The surface we are looking at is largely helical, with loops at its edges, and it mixes acidic and basic side chains with a few hydrophobic ones. It belongs to a DUF6434 domain-containing protein from Gammaproteobacteria, and our binder is a nanobody. Every structure and verdict here comes from computational prediction, with no affinity ever measured.

Here is the target: MDNVDWHKNHINDSTIITDSYKTTQNVRRYFKSKFGENFKFDRDFMNWINNATGLTMGDASEEWAKRQKSK

And here is the starting nanobody: QVQLVESGGGLVQAGDSLTLSCAASGRTDSILLMGWFRQHPGKEREFVASIYSYSGSTYYADSVKGRFTISRDDVKNMVYLQMNSLKPEDTAVYYCAARRQRPGARPGEYYDYWGQGTQVTVSS

In silico complex, binder last:
Amino acid sequence: MDNVDWHKNHINDSTIITDSYKTTQNVRRYFKSKFGENFKFDRDFMNWINNATGLTMGDASEEWAKRQKSK
Amino acid sequence: QVQLVESGGGLVQAGDSLTLSCAASGRTDSILLMGWFRQHPGKEREFVASIYSYSGSTYYADSVKGRFTISRDDVKNMVYLQMNSLKPEDTAVYYCAARRQRPGARPGEYYDYWGQGTQVTVSS
């Protein structure tokens, strides 16, 4: 698993969530590009993604989409 | 607990189109991602296309971009691969694959379930 600079690296669906993951503005831009400028983390999703090591950012975006449909 | 069954393979000529289907059954509510892989004779299985269950986001290998389209029918639990402008190089056994949704860490590239494969042969 390669290191990811969560502040600077390009983040796409294939980016693997590593142990160094942090919810940065770069991460927020990734989610906003997929879900619109009104995207905001909630506490439950933030907890989920912080425990998602080994999954991809595409997996994380899918989990977010699933949670929105359950609302 | 998930069974995948491919269909739609066959023999076609270069330039033809073909649609592959993958029927998913069993505990399909846990499926995060479905996709297609192919295996050329004597080579390792290679990625073709994938689609996420809830967002519908798609991914394609460079060798098939613009020619192949993956799509999903949520009601029928079907995934389709529309293959246009087929080339002899597309000749392979095509496999449907699915990955479960699970909490916790695991590699993002592994698939949990595989179909039996369907042969696609493209002649000149």
């Amino acid at each position: 698993m390669d290191n990811v600079d969560w502040h600077k690296n390009h983040i796409n669906d294939s980016t693997i969530i590593t142990d160094s993951y942090k919810t940065t503005q770069n991460v927020r831009r990734y989610f906003k590009s997929k879900f619109g400028e009104n995207f905001k983390f909630d506490r439950d999703f933030m907890n989920w993604i912080n425990n998602a090591t080994g999954l991809t950012m595409g997996d994380a975006s899918e989990e977010w989409a699933k949670r929105q449909k359950s609302k | 607990q998930v069974q995948l069954v491919e269909s739609g393979g066959g023999l076609v000529q270069a330039g033809d189109s073909l649609t592959l289907s993958c029927a998913a059954s069993g505990r399909t509510d846990s499926i995060l991602l479905m996709g297609w892989f192919r295996q050329h004779p004597g080579k390792e299985r290679e990625f073709v296309a994938s689609i996420y269950s809830y967002s519908g986001s798609t991914y394609y290998a460079d060798s098939v971009k613009g020619r192949f389209t993956i799509s999903r029918d949520d009601v029928k639990n079907m995934v389709y691969l529309q293959m246009n402008s087929l080339k002899p190089e597309d000749t392979a056994v095509y496999y449907c694959a699915a990955r479960r949704q699970r909490p916790g860490a695991r590699p993002g590239e592994y698939y949990d379930y595989w179909g039996q494969g369907t042969q696609v042969t493209v002649s000149s």

Residues are numbered sequentially along each chain, with no antibody numbering scheme. All mutations are in the binder, and each mutant is built on the best design so far, which I'll call the template. We begin with a template that the modelling cannot place reliably on the target.

The first mutant pairs Tyr52 to Arg, in CDR2, with Ala105 to Gly, in CDR3. With these applied, binding is predicted to be reduced. The pair adds positive charge and backbone freedom, but neither design has a dependable pose, so contacts cannot tell us why it loses.

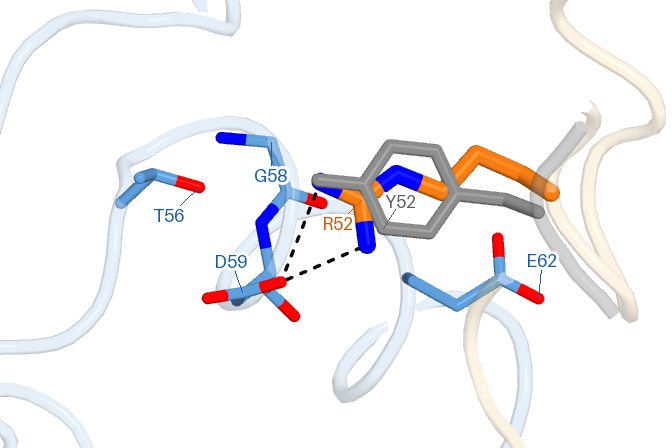
Tyr52 to Arg near target Asp59 and Glu62, with the old side chain gray, the new one orange and target residues blue. Only one of the repeated predictions is pictured each time, with dashes for its possible hydrogen bonds; only those that persist from model to model count as bonds in the text.

With Tyr52 to Met and Tyr54 to Phe in place, the binder is expected to underperform the template. CDR2 loses two hydroxyls and becomes greasier, and its placement stays uncertain.

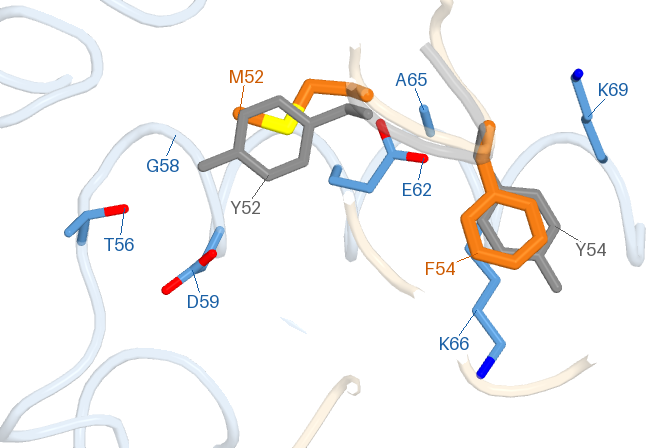
Tyr52 to Met and Tyr54 to Phe, with target Asp59, Glu62, Ala65 and Lys66.

In the mutant combining Arg99 to Tyr and Arg106 to Tyr, predicted recognition is poorer than in the template. Two CDR3 charges give way to aromatic rings, with no trustworthy interface to interpret.

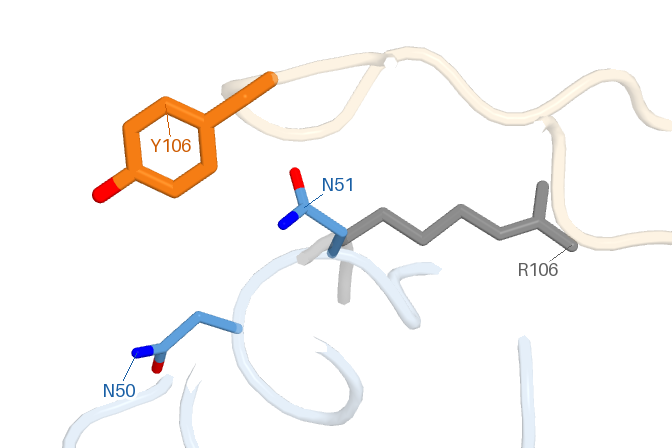
Arg106 to Tyr near target Asn50 and Asn51, with the old binder overlaid on the new pose.

If the binder is given Ser55 to Lys, it is expected to bind worse. A small CDR2 side chain becomes long and positive, but we cannot assign it a partner.

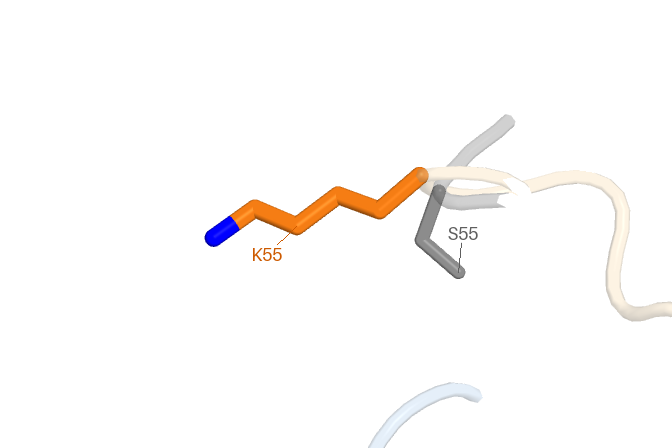
Ser55 to Lys, with the old binder overlaid on the new pose and no target residue near enough to draw.

With Tyr54 to Arg applied, modelled binding is reduced. This puts the extra charge next door, at the cost of a ring, and the pose is still unresolved.

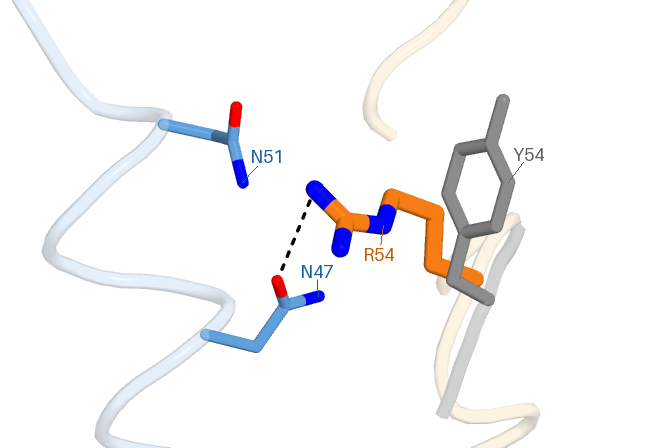
Tyr54 to Arg near target Asn47 and Asn51, with the old binder overlaid on the new pose.

With Tyr52 to Gln in place, the binder is predicted to trail the template. The neutral amide can donate and accept hydrogen bonds, but no reliable contacts emerge.

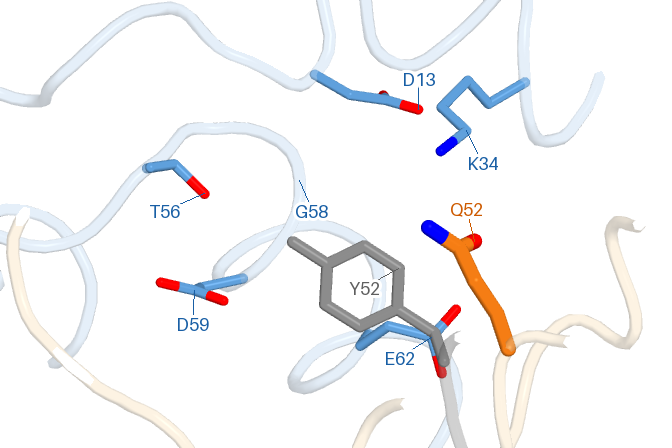
Tyr52 to Gln, with target Asp13, Lys34, Asp59 and Glu62.

In the Ala105 to Gln mutant, computed recognition is poorer than the template's. A longer, polar side chain at this CDR3 position leaves the docking in doubt.

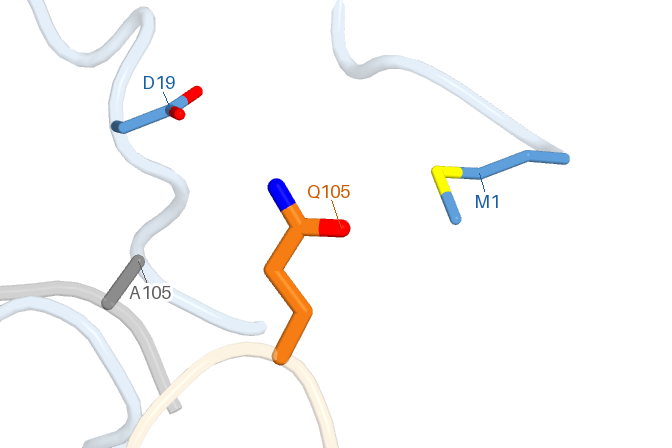
Ala105 to Gln near target Met1 and Asp19, with the old binder overlaid on the new pose.

Give the binder Tyr52 to Leu, Tyr59 to Phe and Pro107 to Leu, and the prediction is weaker binding. These add hydrophobic character to CDR2 and CDR3, but without a settled complex we cannot apportion the loss.

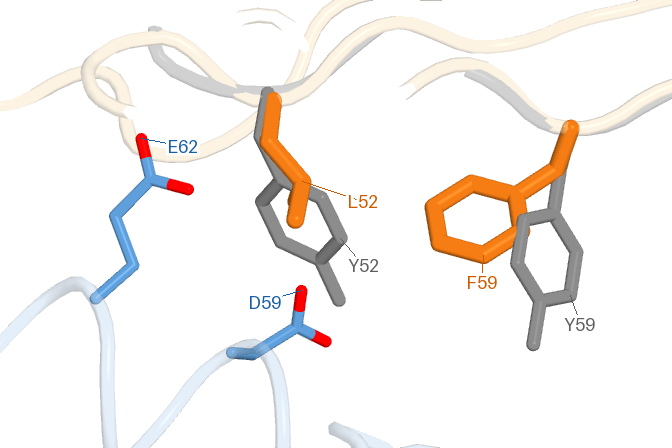
Tyr52 to Leu and Tyr59 to Phe near target Asp59 and Glu62, with the old binder overlaid on the new pose.

With Tyr54 to Phe and Ser55 to Asn applied, binding is expected to drop. One hydroxyl is removed and another is traded for an amide, again with no firm contacts to read.

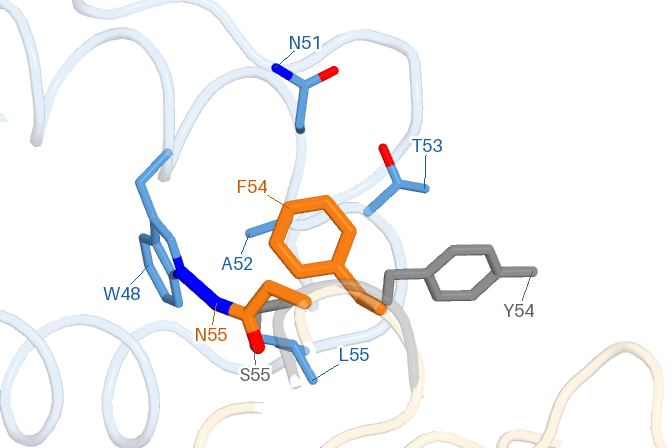
Tyr54 to Phe and Ser55 to Asn near target Trp48, Asn51 and Leu55, with the old binder overlaid on the new pose.

With Pro107 to Phe in place, the binder underperforms the template in the model. CDR3 exchanges a backbone constraint for aromatic bulk, though the uncertain pose leaves the cause open.

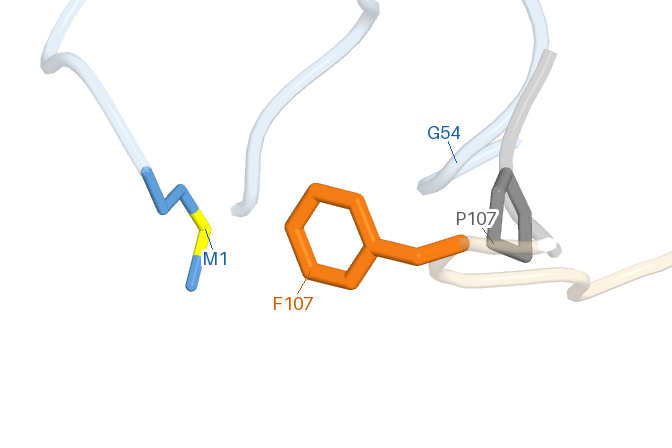
Pro107 to Phe, with target Met1 and Gly54.

In the mutant carrying Tyr52 to Leu and Arg99 to Ile, predicted recognition is poorer. Both new side chains are aliphatic, and no credible binding mode appears.

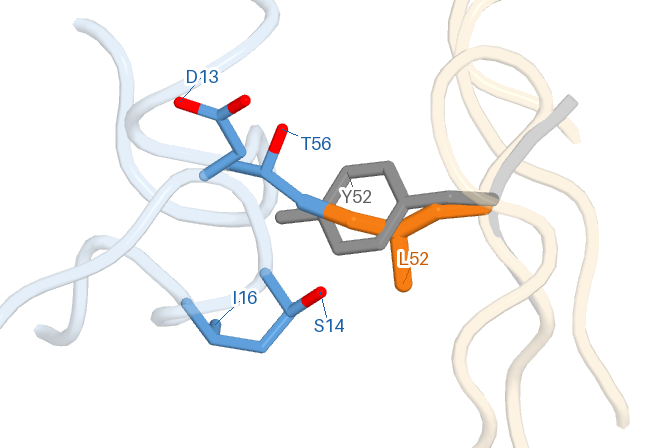
Tyr52 to Leu near target Asp13, Ile16 and Thr56, with the old binder overlaid on the new pose.

If the binder is given Tyr52 to His and Arg106 to Leu, it is expected to bind worse. CDR2 gets a smaller ring and CDR3 loses a charge, with the placement still too doubtful to explain the result.

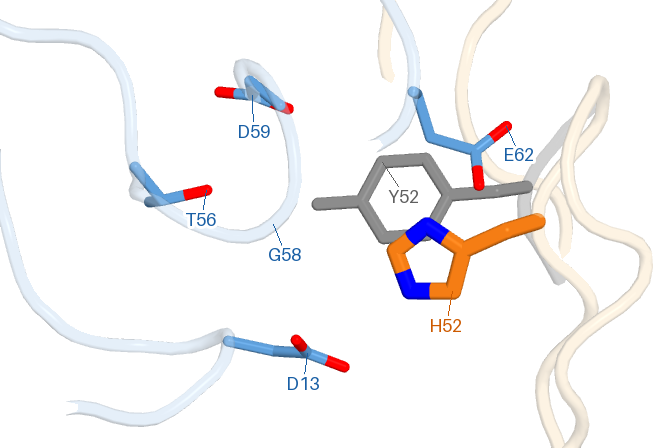
Tyr52 to His, with target Asp13, Asp59 and Glu62.

With Tyr52 to Arg, Ser55 to Thr and Ser57 to Asp applied, predicted binding is greatly enhanced, and this mutant becomes the template. Where we had no dependable contacts, we now have an interface. The binder's Arg52 lies against target Gly58, Asp59 and Glu62, forming a salt bridge with Asp59. Its Thr55 rests on target Ser61 and hydrogen-bonds to Glu62, through backbone as well as side-chain contacts. Its Asp57 makes a salt bridge with target Lys34, although it also sits near the like charge of target Asp13.

We can infer that CDR2 now complements the local charges, offering a cation and hydrogen bonds to the acids and an anion to the lysine. But remember that Arg52 also appeared in our first mutant, alongside Gly105, and that one lost. Context evidently matters, and none of these three mutations can take the credit alone.

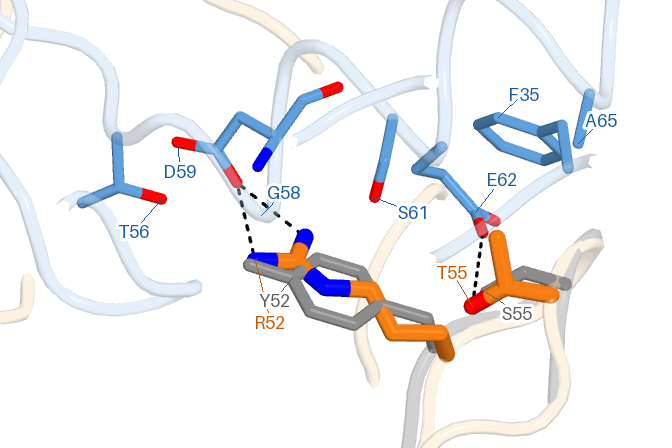
Tyr52 to Arg and Ser55 to Thr, with target Gly58, Asp59, Ser61 and Glu62.

With Gln101 to Leu in place, the binder is predicted to outperform the template, so we carry the mutation forward. In CDR3, Gln101 already leans on target Trp48. Leucine keeps that contact and reaches target Leu55 too, which suggests it covers this hydrophobic patch better than the amide does. Elsewhere, the binder's Asp29 gains a backbone hydrogen bond with target Lys66, which may also contribute.

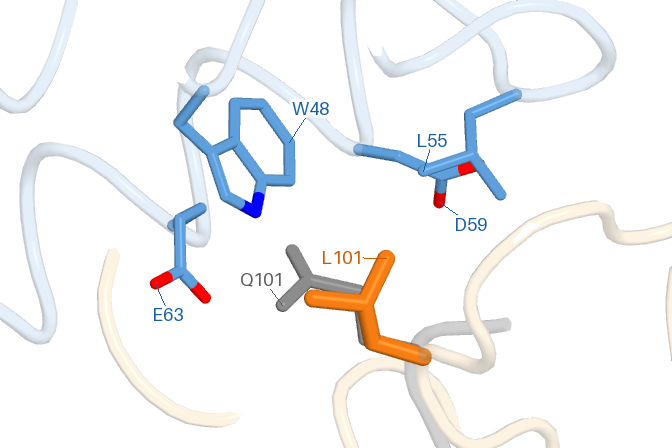
Gln101 to Leu, with target Trp48, Leu55, Asp59 and Glu63.

In the mutant with Leu101 to Arg and Asp112 to Ile, computed recognition improves over the template, and both mutations are kept. Arg101 gives up target Leu55 but stays against Trp48 and adds a salt bridge to Glu63. Arginine plausibly suits this spot because it can lie along an aromatic ring while its charged tip reaches an acid.

The pose also shifts. The binder's Pro107 settles against target Trp48, Asn51 and Ala52, while the bond from binder Asp29 to target Lys66 disappears. Binder position 112 makes no persistent target contact as either aspartate or isoleucine, yet it could act indirectly, so the gain belongs to the pair.

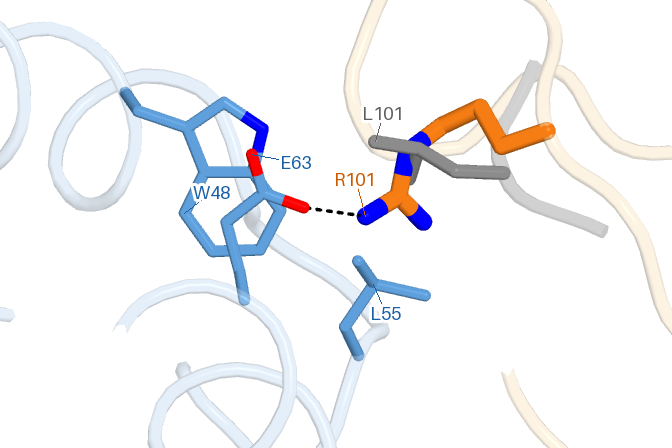
Leu101 to Arg near target Trp48, Leu55 and Glu63, with the old binder overlaid on the new pose.

If the binder is given Pro107 to Tyr, it is expected to bind far worse, and we keep the template. Proline nestles against target Trp48, Asn51 and Ala52, whereas tyrosine loses all of these and only grazes Thr53. The larger ring may not fit, or the loop may need proline's rigidity. Leucine and phenylalanine here also appeared in losing mutants, though on a template with no reliable pose.

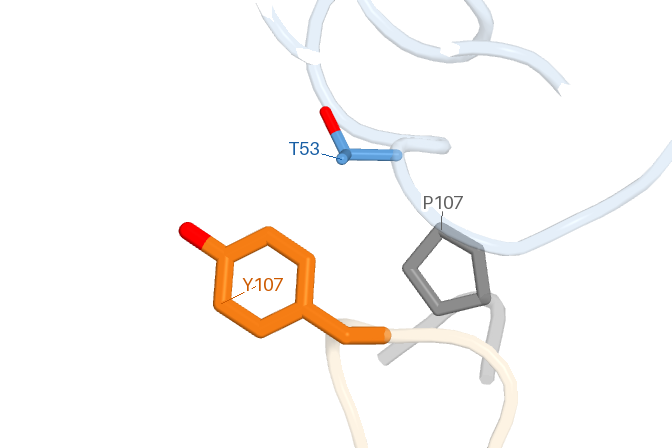
Pro107 to Tyr near target Thr53, with the old binder overlaid on the new pose.

That leaves the best design overall, carrying Arg52, Thr55, Asp57, Arg101 and Ile112. It has a confidently modelled interface and is predicted to bind far better than the starting nanobody.

Here is its sequence: QVQLVESGGGLVQAGDSLTLSCAASGRTDSILLMGWFRQHPGKEREFVASIRSYTGDTYYADSVKGRFTISRDDVKNMVYLQMNSLKPEDTAVYYCAARRRRPGARPGEYYIYWGQGTQVTVSS

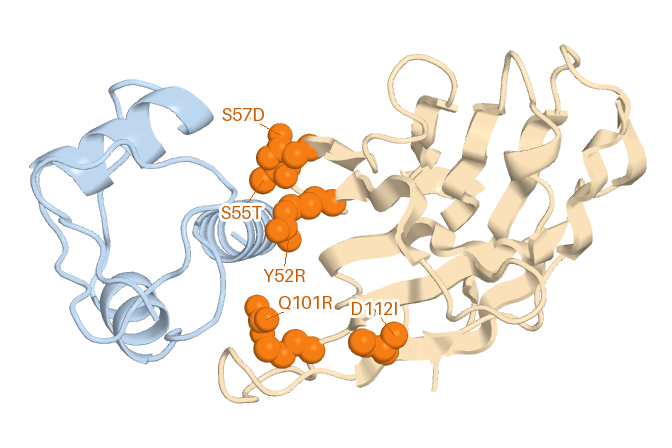
The final complex, with the target pale blue, the binder pale orange and the side chains that differ from the start as orange spheres.

So what does this target want? The predictions favor a binder that answers its acidic helix with arginines: Arg52 and the original Arg99 for target Asp59, and Arg101 for target Glu63. Target Glu62 is a hub, hydrogen-bonded by the binder's Ser53, Tyr54 and Thr55 and flanked by its Leu32 and Arg52.

Around that center, they favor a small polar residue at binder position 55, where threonine also touches target Phe35 and Ser61, and an acid at 57 facing target Lys34, despite nearby Asp13. The binder's Tyr54 lays its ring along target Glu62, Ala65, Lys66 and Lys69, its Tyr59 hydrogen-bonds to target Asp13, and its Ser30 to target Lys66. These roles come from the modelled contacts and were not tested individually in the final pose.

At target Trp48, the predictions favor a side chain with nonpolar length at binder position 101 and a compact proline at 107. They argue against a bulky aromatic in place of that proline, and they give no support to simply making the loops greasier, particularly at the expense of the arginines and hydroxyls that meet the target's acids.